# A nanobody against a PilZ domain protein

The target is a PilZ domain protein from Planctomycetes bacterium Pan216.

Target sequence: MPDHCDHSEHQRGPTRLLFKPKGGEKRRQAERITTRRSVLLRIGDDTHHVSLLDLSPTGSRVLNNAQLPIETRVVIDLLPEITLDATIRWCKTDVDGFQLGVHFDEPLAFETVWKVRAHRD

Starting nanobody, numbered sequentially rather than by an antibody scheme: EVQLVESGGGLVQPGGSLRLSCAASGRTSGIQEMGWFRQAPGKGRELVASISRDSSYIYYPDSVEGRFTISRDNAKRMVYLQMNSLRAEDTAVYYCAAVYSEEGEPEEVYWGQGTQVTVSS

Every structure and binding outcome here is computed, with no experiment behind it.

## Across the binder's loops

With R27K in place, the binder is predicted to match the starting design, our template. Neither arginine nor lysine at this CDR1 position holds a lasting contact with the target. The pose shifts and binder Val109 reaches target Arg117, but the template stays.

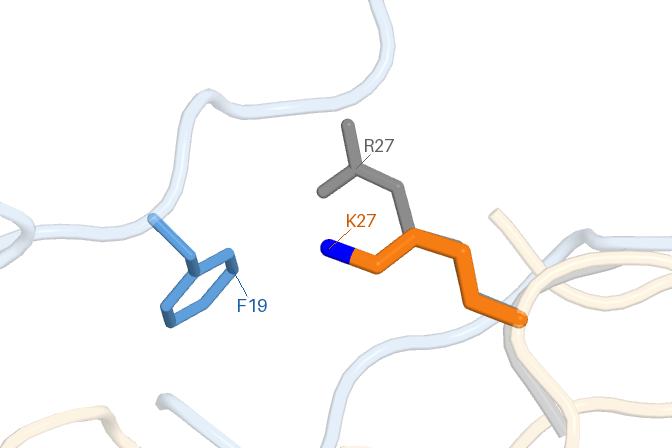
R27K near target Phe19, with the old side chain gray, the new one orange and target residues blue. These views use one predicted model apiece and draw its polar contacts as dashes; the text goes by what most predictions agree on, which may be fewer bonds.

Should the binder carry Y59H+Y110S, its predicted affinity falls. In the template, Tyr59 of CDR2 lies against target Phe110 and hydrogen-bonds to target Glu111, while Tyr110 of CDR3 rests on target Arg32. The mutant has no reliable pose, so we cannot say which contact suffers.

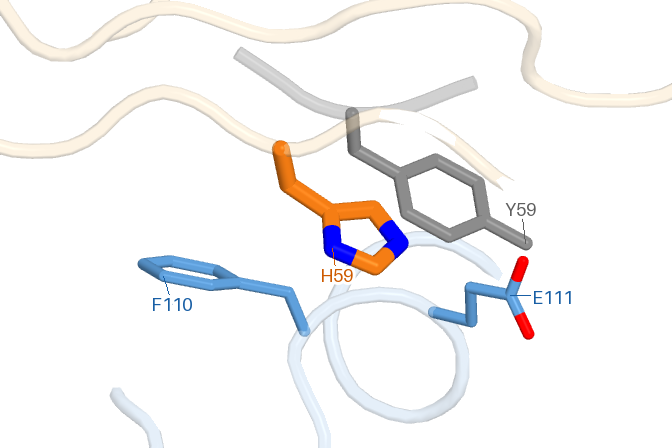
Y59H with target Phe110 and Glu111.

Once E107V is introduced, we get a weaker binder in the model. Glu107, in CDR3, makes backbone hydrogen bonds to target Thr35 and Leu53 and a salt bridge to target Arg117. Valine cannot supply that charge, a plausible cause, though the mutant's pose is uncertain.

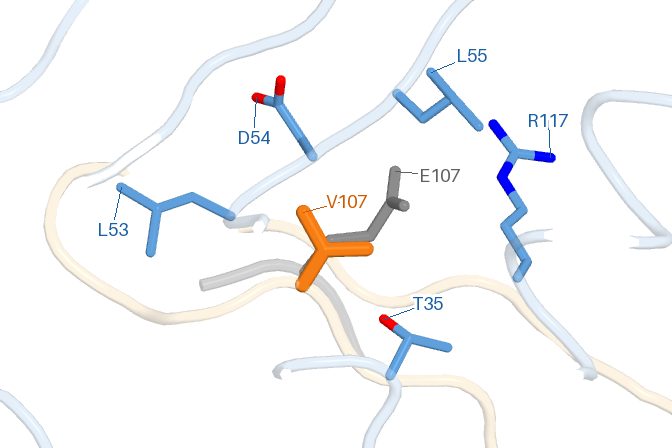
E107V laid onto the template's pose, with target Thr35, Leu53, Asp54 and Arg117.

Next we look at Y59E+Y110F, which is predicted to reduce binding. Phenylalanine keeps a ring for target Arg32, but glutamate puts a negative charge near target Glu111. Repulsion is possible, although paired edits and an unsettled pose leave this a guess.

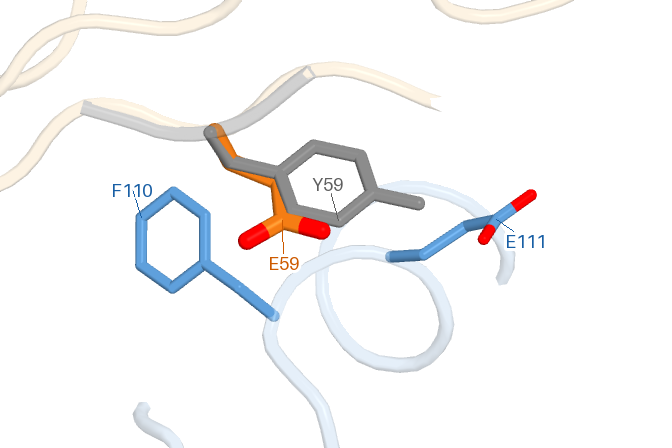
Y59E with target Phe110 and Glu111.

Now, when it comes to E107D+Y110I, modelled binding gets worse. Aspartate keeps the charge but may fall short of target Arg117, and isoleucine removes the ring beside target Arg32. Again, there is no dependable pose to tell them apart.

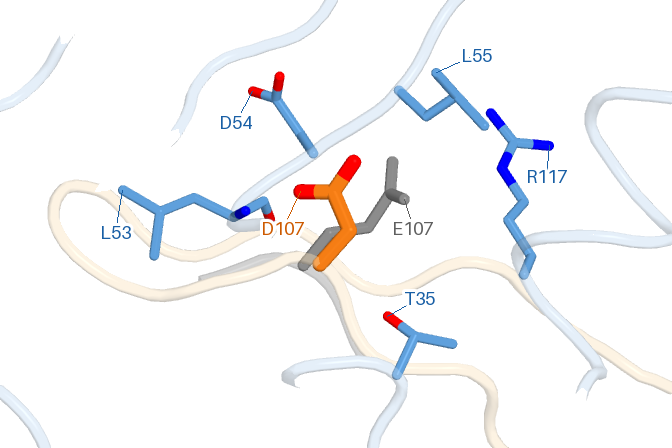
E107D laid onto the template's pose, with target Thr35, Leu53, Asp54 and Arg117.

Set against the template, E105W comes out negative for computed binding. Glu105 in CDR3 bonds to target Arg61 through its backbone, which tryptophan could also do. The known contacts don't explain the loss, and the mutant cannot be placed reliably.

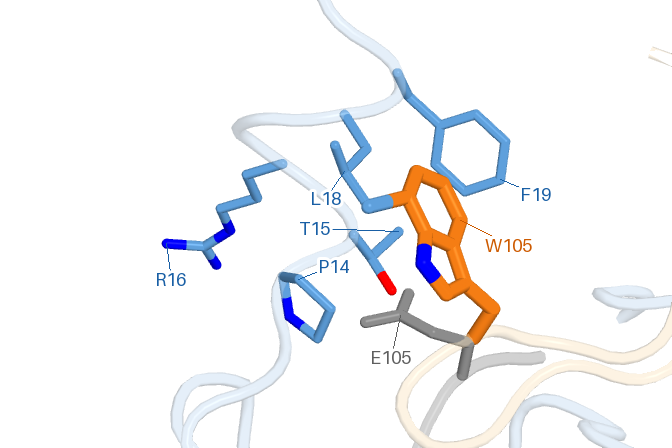
E105W near target Pro14, Arg16 and Phe19.

With E33L+Y57F in place, the binder is predicted to fall far below the template. Glu33 in CDR1 touches target Phe110 and Trp114 and pairs with target Arg117, while Tyr57 in CDR2 leans on that same Phe110. Losing the salt bridge looks more drastic than losing a hydroxyl, but the edits come together and the pose is unresolved.

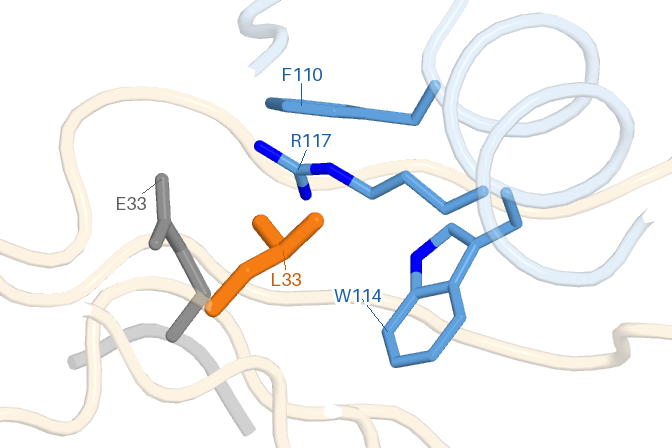
E33L with target Phe110, Trp114 and Arg117.

## Binder positions 59 and 104

Should the binder carry Y59H+G104W, its expected affinity rises, and this mutant becomes the template. His59 keeps the contact with target Phe110 and the hydrogen bond to target Glu111. In CDR3, Gly104 only grazed the target. Trp104 spreads over target Gly13, Pro14, Trp90 and Lys92, and its backbone bonds to target Arg61 and Gln99.

The pose shifts, giving up a salt bridge between binder Glu1 and target Arg32. The surface buried by the new ring is an appealing explanation, though neither edit is tested alone.

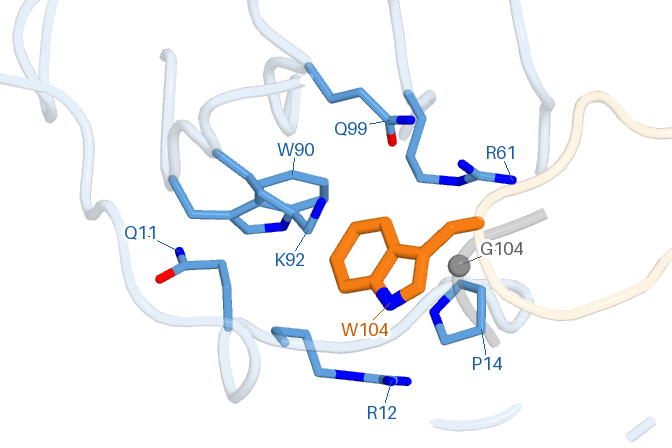
G104W with target Pro14, Arg61, Trp90, Lys92 and Gln99.

Once H59Y+W104A is introduced, the prediction is a far weaker binder, without a trustworthy pose. Tyrosine returns to position 59, and alanine offers only a methyl group where the ring covered target Trp90 and Lys92. That fits a role for Trp104 without isolating it.

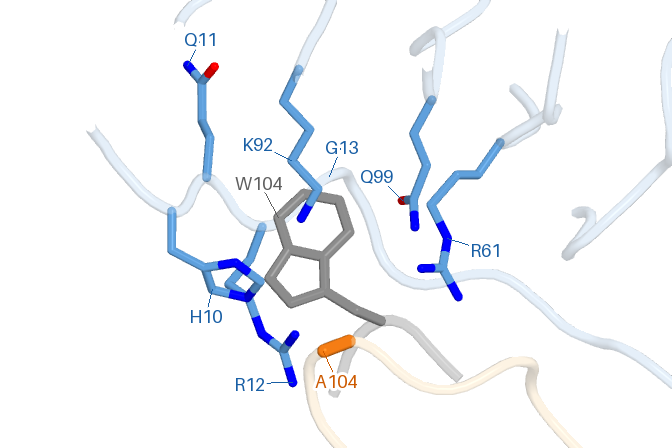
W104A with target Gly13, Arg61, Lys92 and Gln99.

## The target's helical face and nearby strand

We turn to S50I+V109N, which is predicted to enhance binding greatly. In CDR2, Ser50 was only brushing target Trp114, whereas Ile50 sets a hydrocarbon side chain against both Trp114 and Phe110. In CDR3, Asn109 keeps valine's backbone pairing with target Ile33 and adds hydrogen bonds to target Thr35 and the backbones of target Ile33 and Arg117.

Each edit seems suited to its surroundings, one oily and one polar. The pose adjusts, and both go into the template.

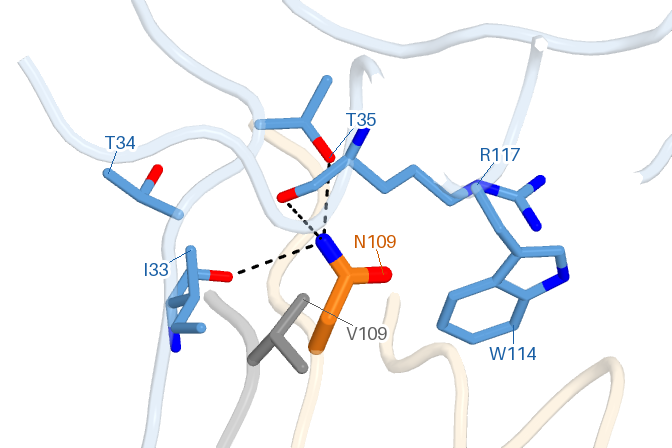
V109N with target Ile33, Thr35, Trp114 and Arg117.

When it comes to Y57V, predicted binding gets better, and we keep the edit. Valine touches target Phe110 just as tyrosine did, while binder Glu33 gains contact with Phe110 and binder His59 with target Glu111. Perhaps the smaller side chain lets its neighbours settle closer.

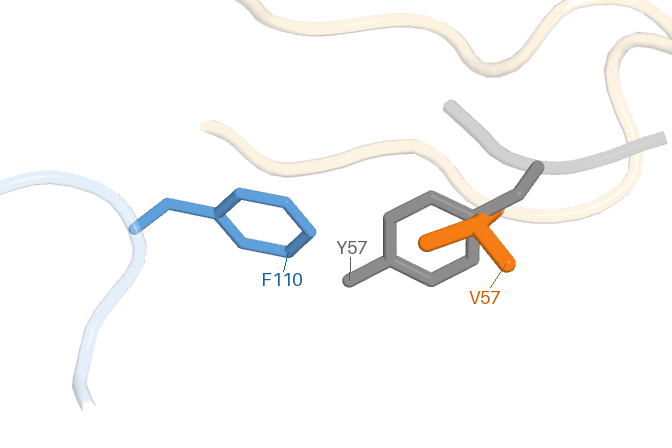
Y57V with target Phe110.

Compared with this template, A98S+N109E is strongly negative for computed binding. Ala98 in CDR3 hardly reached target Trp114, and serine makes no lasting contact. Glu109 keeps the backbone pairing but loses asparagine's other hydrogen bonds. A carboxylate cannot donate to backbone carbonyls as an amide can, so it is the likelier culprit, though Ser98 may contribute.

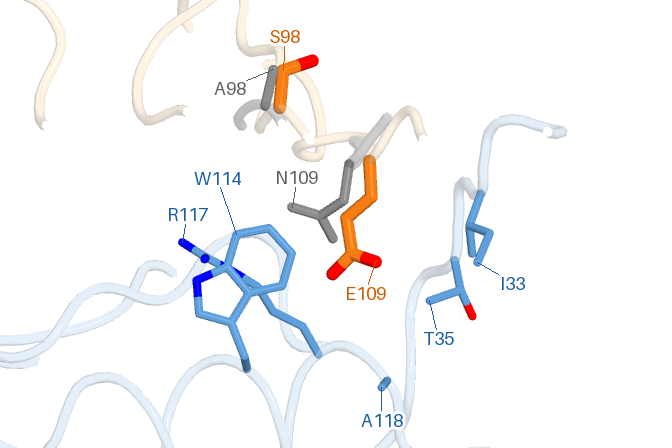
N109E and A98S with target Ile33, Thr35, Trp114 and Arg117.

With V57T+E108I in place, the binder is expected to underperform the template. Thr57 still meets target Phe110, but binder Glu33 no longer does. In CDR3, Ile108 stays against target Arg32 while giving up glutamate's salt bridge to it and the contact with target Thr34. Either the added polarity or the lost charge could be responsible.

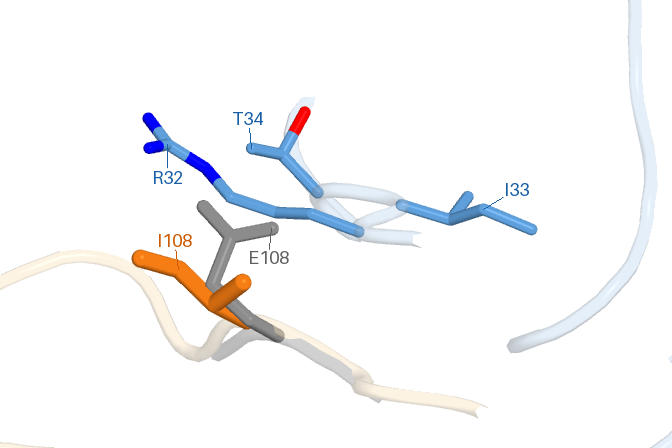
E108I with target Arg32, Ile33 and Thr34.

## CDR3 beside target Arg36 and Asp54

Should the binder carry S101R+P106S, its modelled affinity rises, giving us a new template. Ser101 had no stable partner, but Arg101 forms a salt bridge with target Asp54, despite lying near the like charge of target Arg117. Pro106 rested on target Arg36 and Leu53. Ser106 lets go of Leu53 and hydrogen-bonds to Arg36, and binder Glu108 gains a hydrogen bond to target Thr34. Both edits add polar pairings, and either may drive the gain.

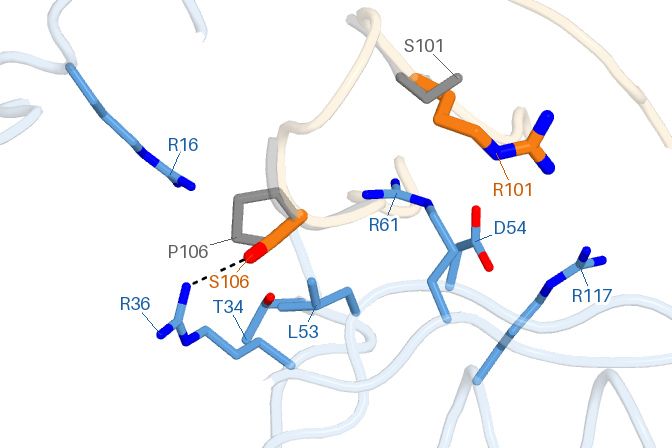
P106S and S101R with target Thr34, Arg36, Leu53, Asp54 and Arg117.

Once S106Y is introduced, the binder is predicted to become much weaker. Tyrosine lies against target Arg36 and Leu53, but the hydrogen bond to Arg36 disappears, and binder Glu108 loses its hold on target Thr34. Extra bulk seems a poor trade for those bonds.

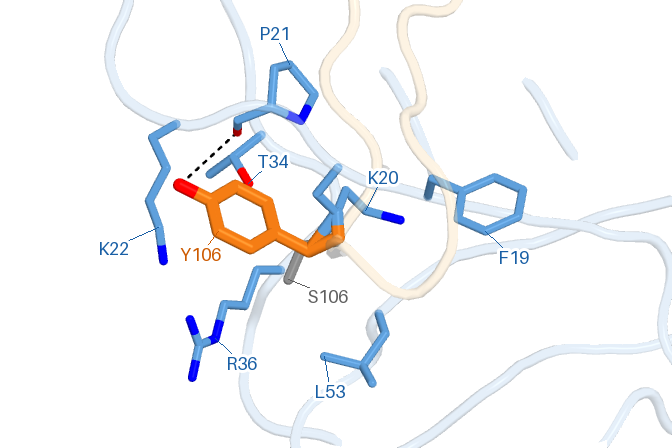
S106Y with target Thr34, Arg36 and Leu53.

Next comes W104G+S106P, predicted to reduce binding. Gly104 gives up tryptophan's contacts with target Arg61, Trp90, Lys92 and Gln99. Proline regains target Leu53 but cannot replace serine's bond to target Arg36, and the bond from binder Glu108 to target Thr34 goes too. Both reversions plausibly cost something.

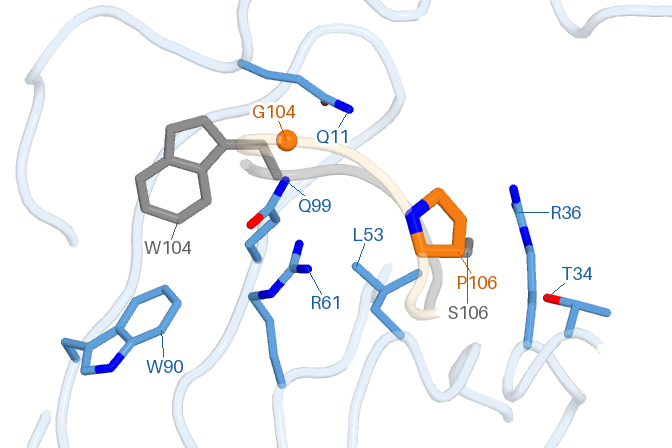
W104G and S106P with target Arg36, Leu53, Arg61, Trp90 and Gln99.

As for I50F+S106Y, modelled binding gets much worse. Phe50 touches target Phe110 and Trp114 as isoleucine did, but binder Glu33 loses its contact with the first and its hydrogen bond to the second, perhaps through crowding. Tyr106 again lacks the bond to target Arg36. Since S106Y alone causes a large predicted loss, we cannot judge Phe50 separately.

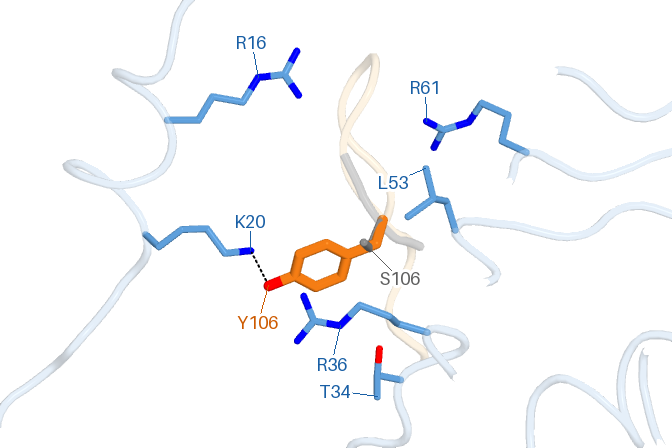
S106Y with target Arg16, Thr34, Arg36 and Leu53.

Against the template, S106W is strongly negative for computed binding. Like tyrosine, tryptophan covers target Arg36 and Leu53 at the expense of serine's hydrogen bond. Binder Glu108 lets go of target Thr34, and binder Glu107 comes close to the like charge of target Asp54. A large ring here appears to disturb the loop's polar contacts.

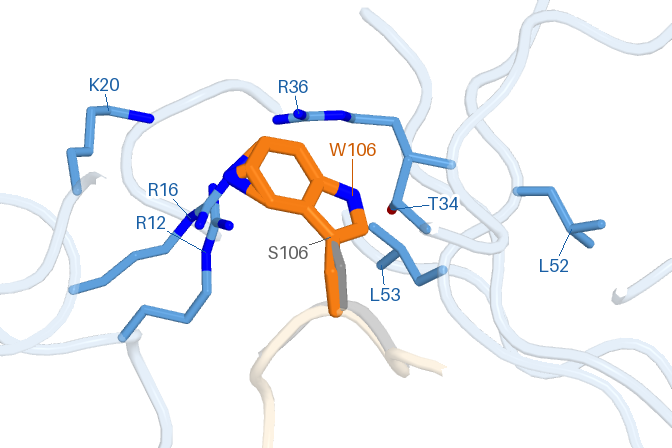
S106W with target Thr34, Arg36 and Leu53.

## What this target wants

The best design carries S50I+Y57V+Y59H+S101R+G104W+P106S+V109N. It is predicted to bind far better than the starting nanobody, and its modelled interface is well defined.

Final sequence: EVQLVESGGGLVQPGGSLRLSCAASGRTSGIQEMGWFRQAPGKGRELVAIISRDSSVIHYPDSVEGRFTISRDNAKRMVYLQMNSLRAEDTAVYYCAAVYREEWESEENYWGQGTQVTVSS

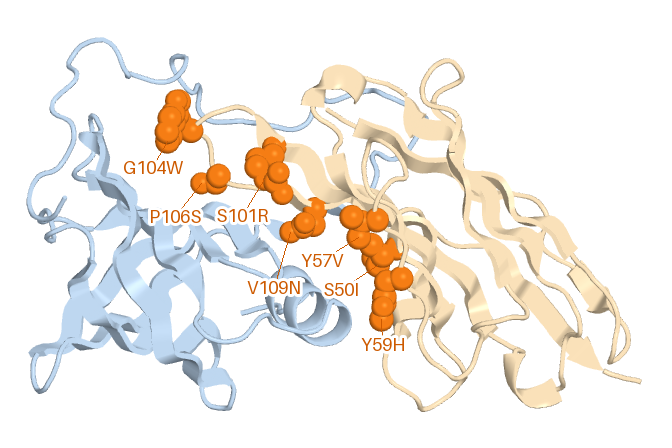
The final complex, with the target pale blue, the binder pale orange and side chains that differ from the start as orange spheres.

On the helical face, the predictions favor covering target Phe110 and Trp114 with compact hydrophobic side chains, binder Ile50 and Val57, alongside framework Phe37, Leu47 and Trp111. Binder His59 supplies a hydrogen bond to target Glu111.

Along CDR3, they favor a large aromatic at 104 against target Trp90 and Lys92, a small hydrogen-bonding residue at 106 for target Arg36, and a neutral amide at 109 for target Ile33 and Thr35. Charges do best when matched: binder Glu33 and Glu107 with target Arg117, binder Glu108 with target Arg16 and Arg32, and binder Arg101 with target Asp54. Many of these preferences rest on paired edits, so their individual shares remain uncertain.

The clearest things to avoid, from single edits, are large rings at binder position 106, valine at 107 and tryptophan at 105. Paired edits also argue against shrinking Trp104, putting an acid at 109, or stripping the charge from Glu33 or Glu108.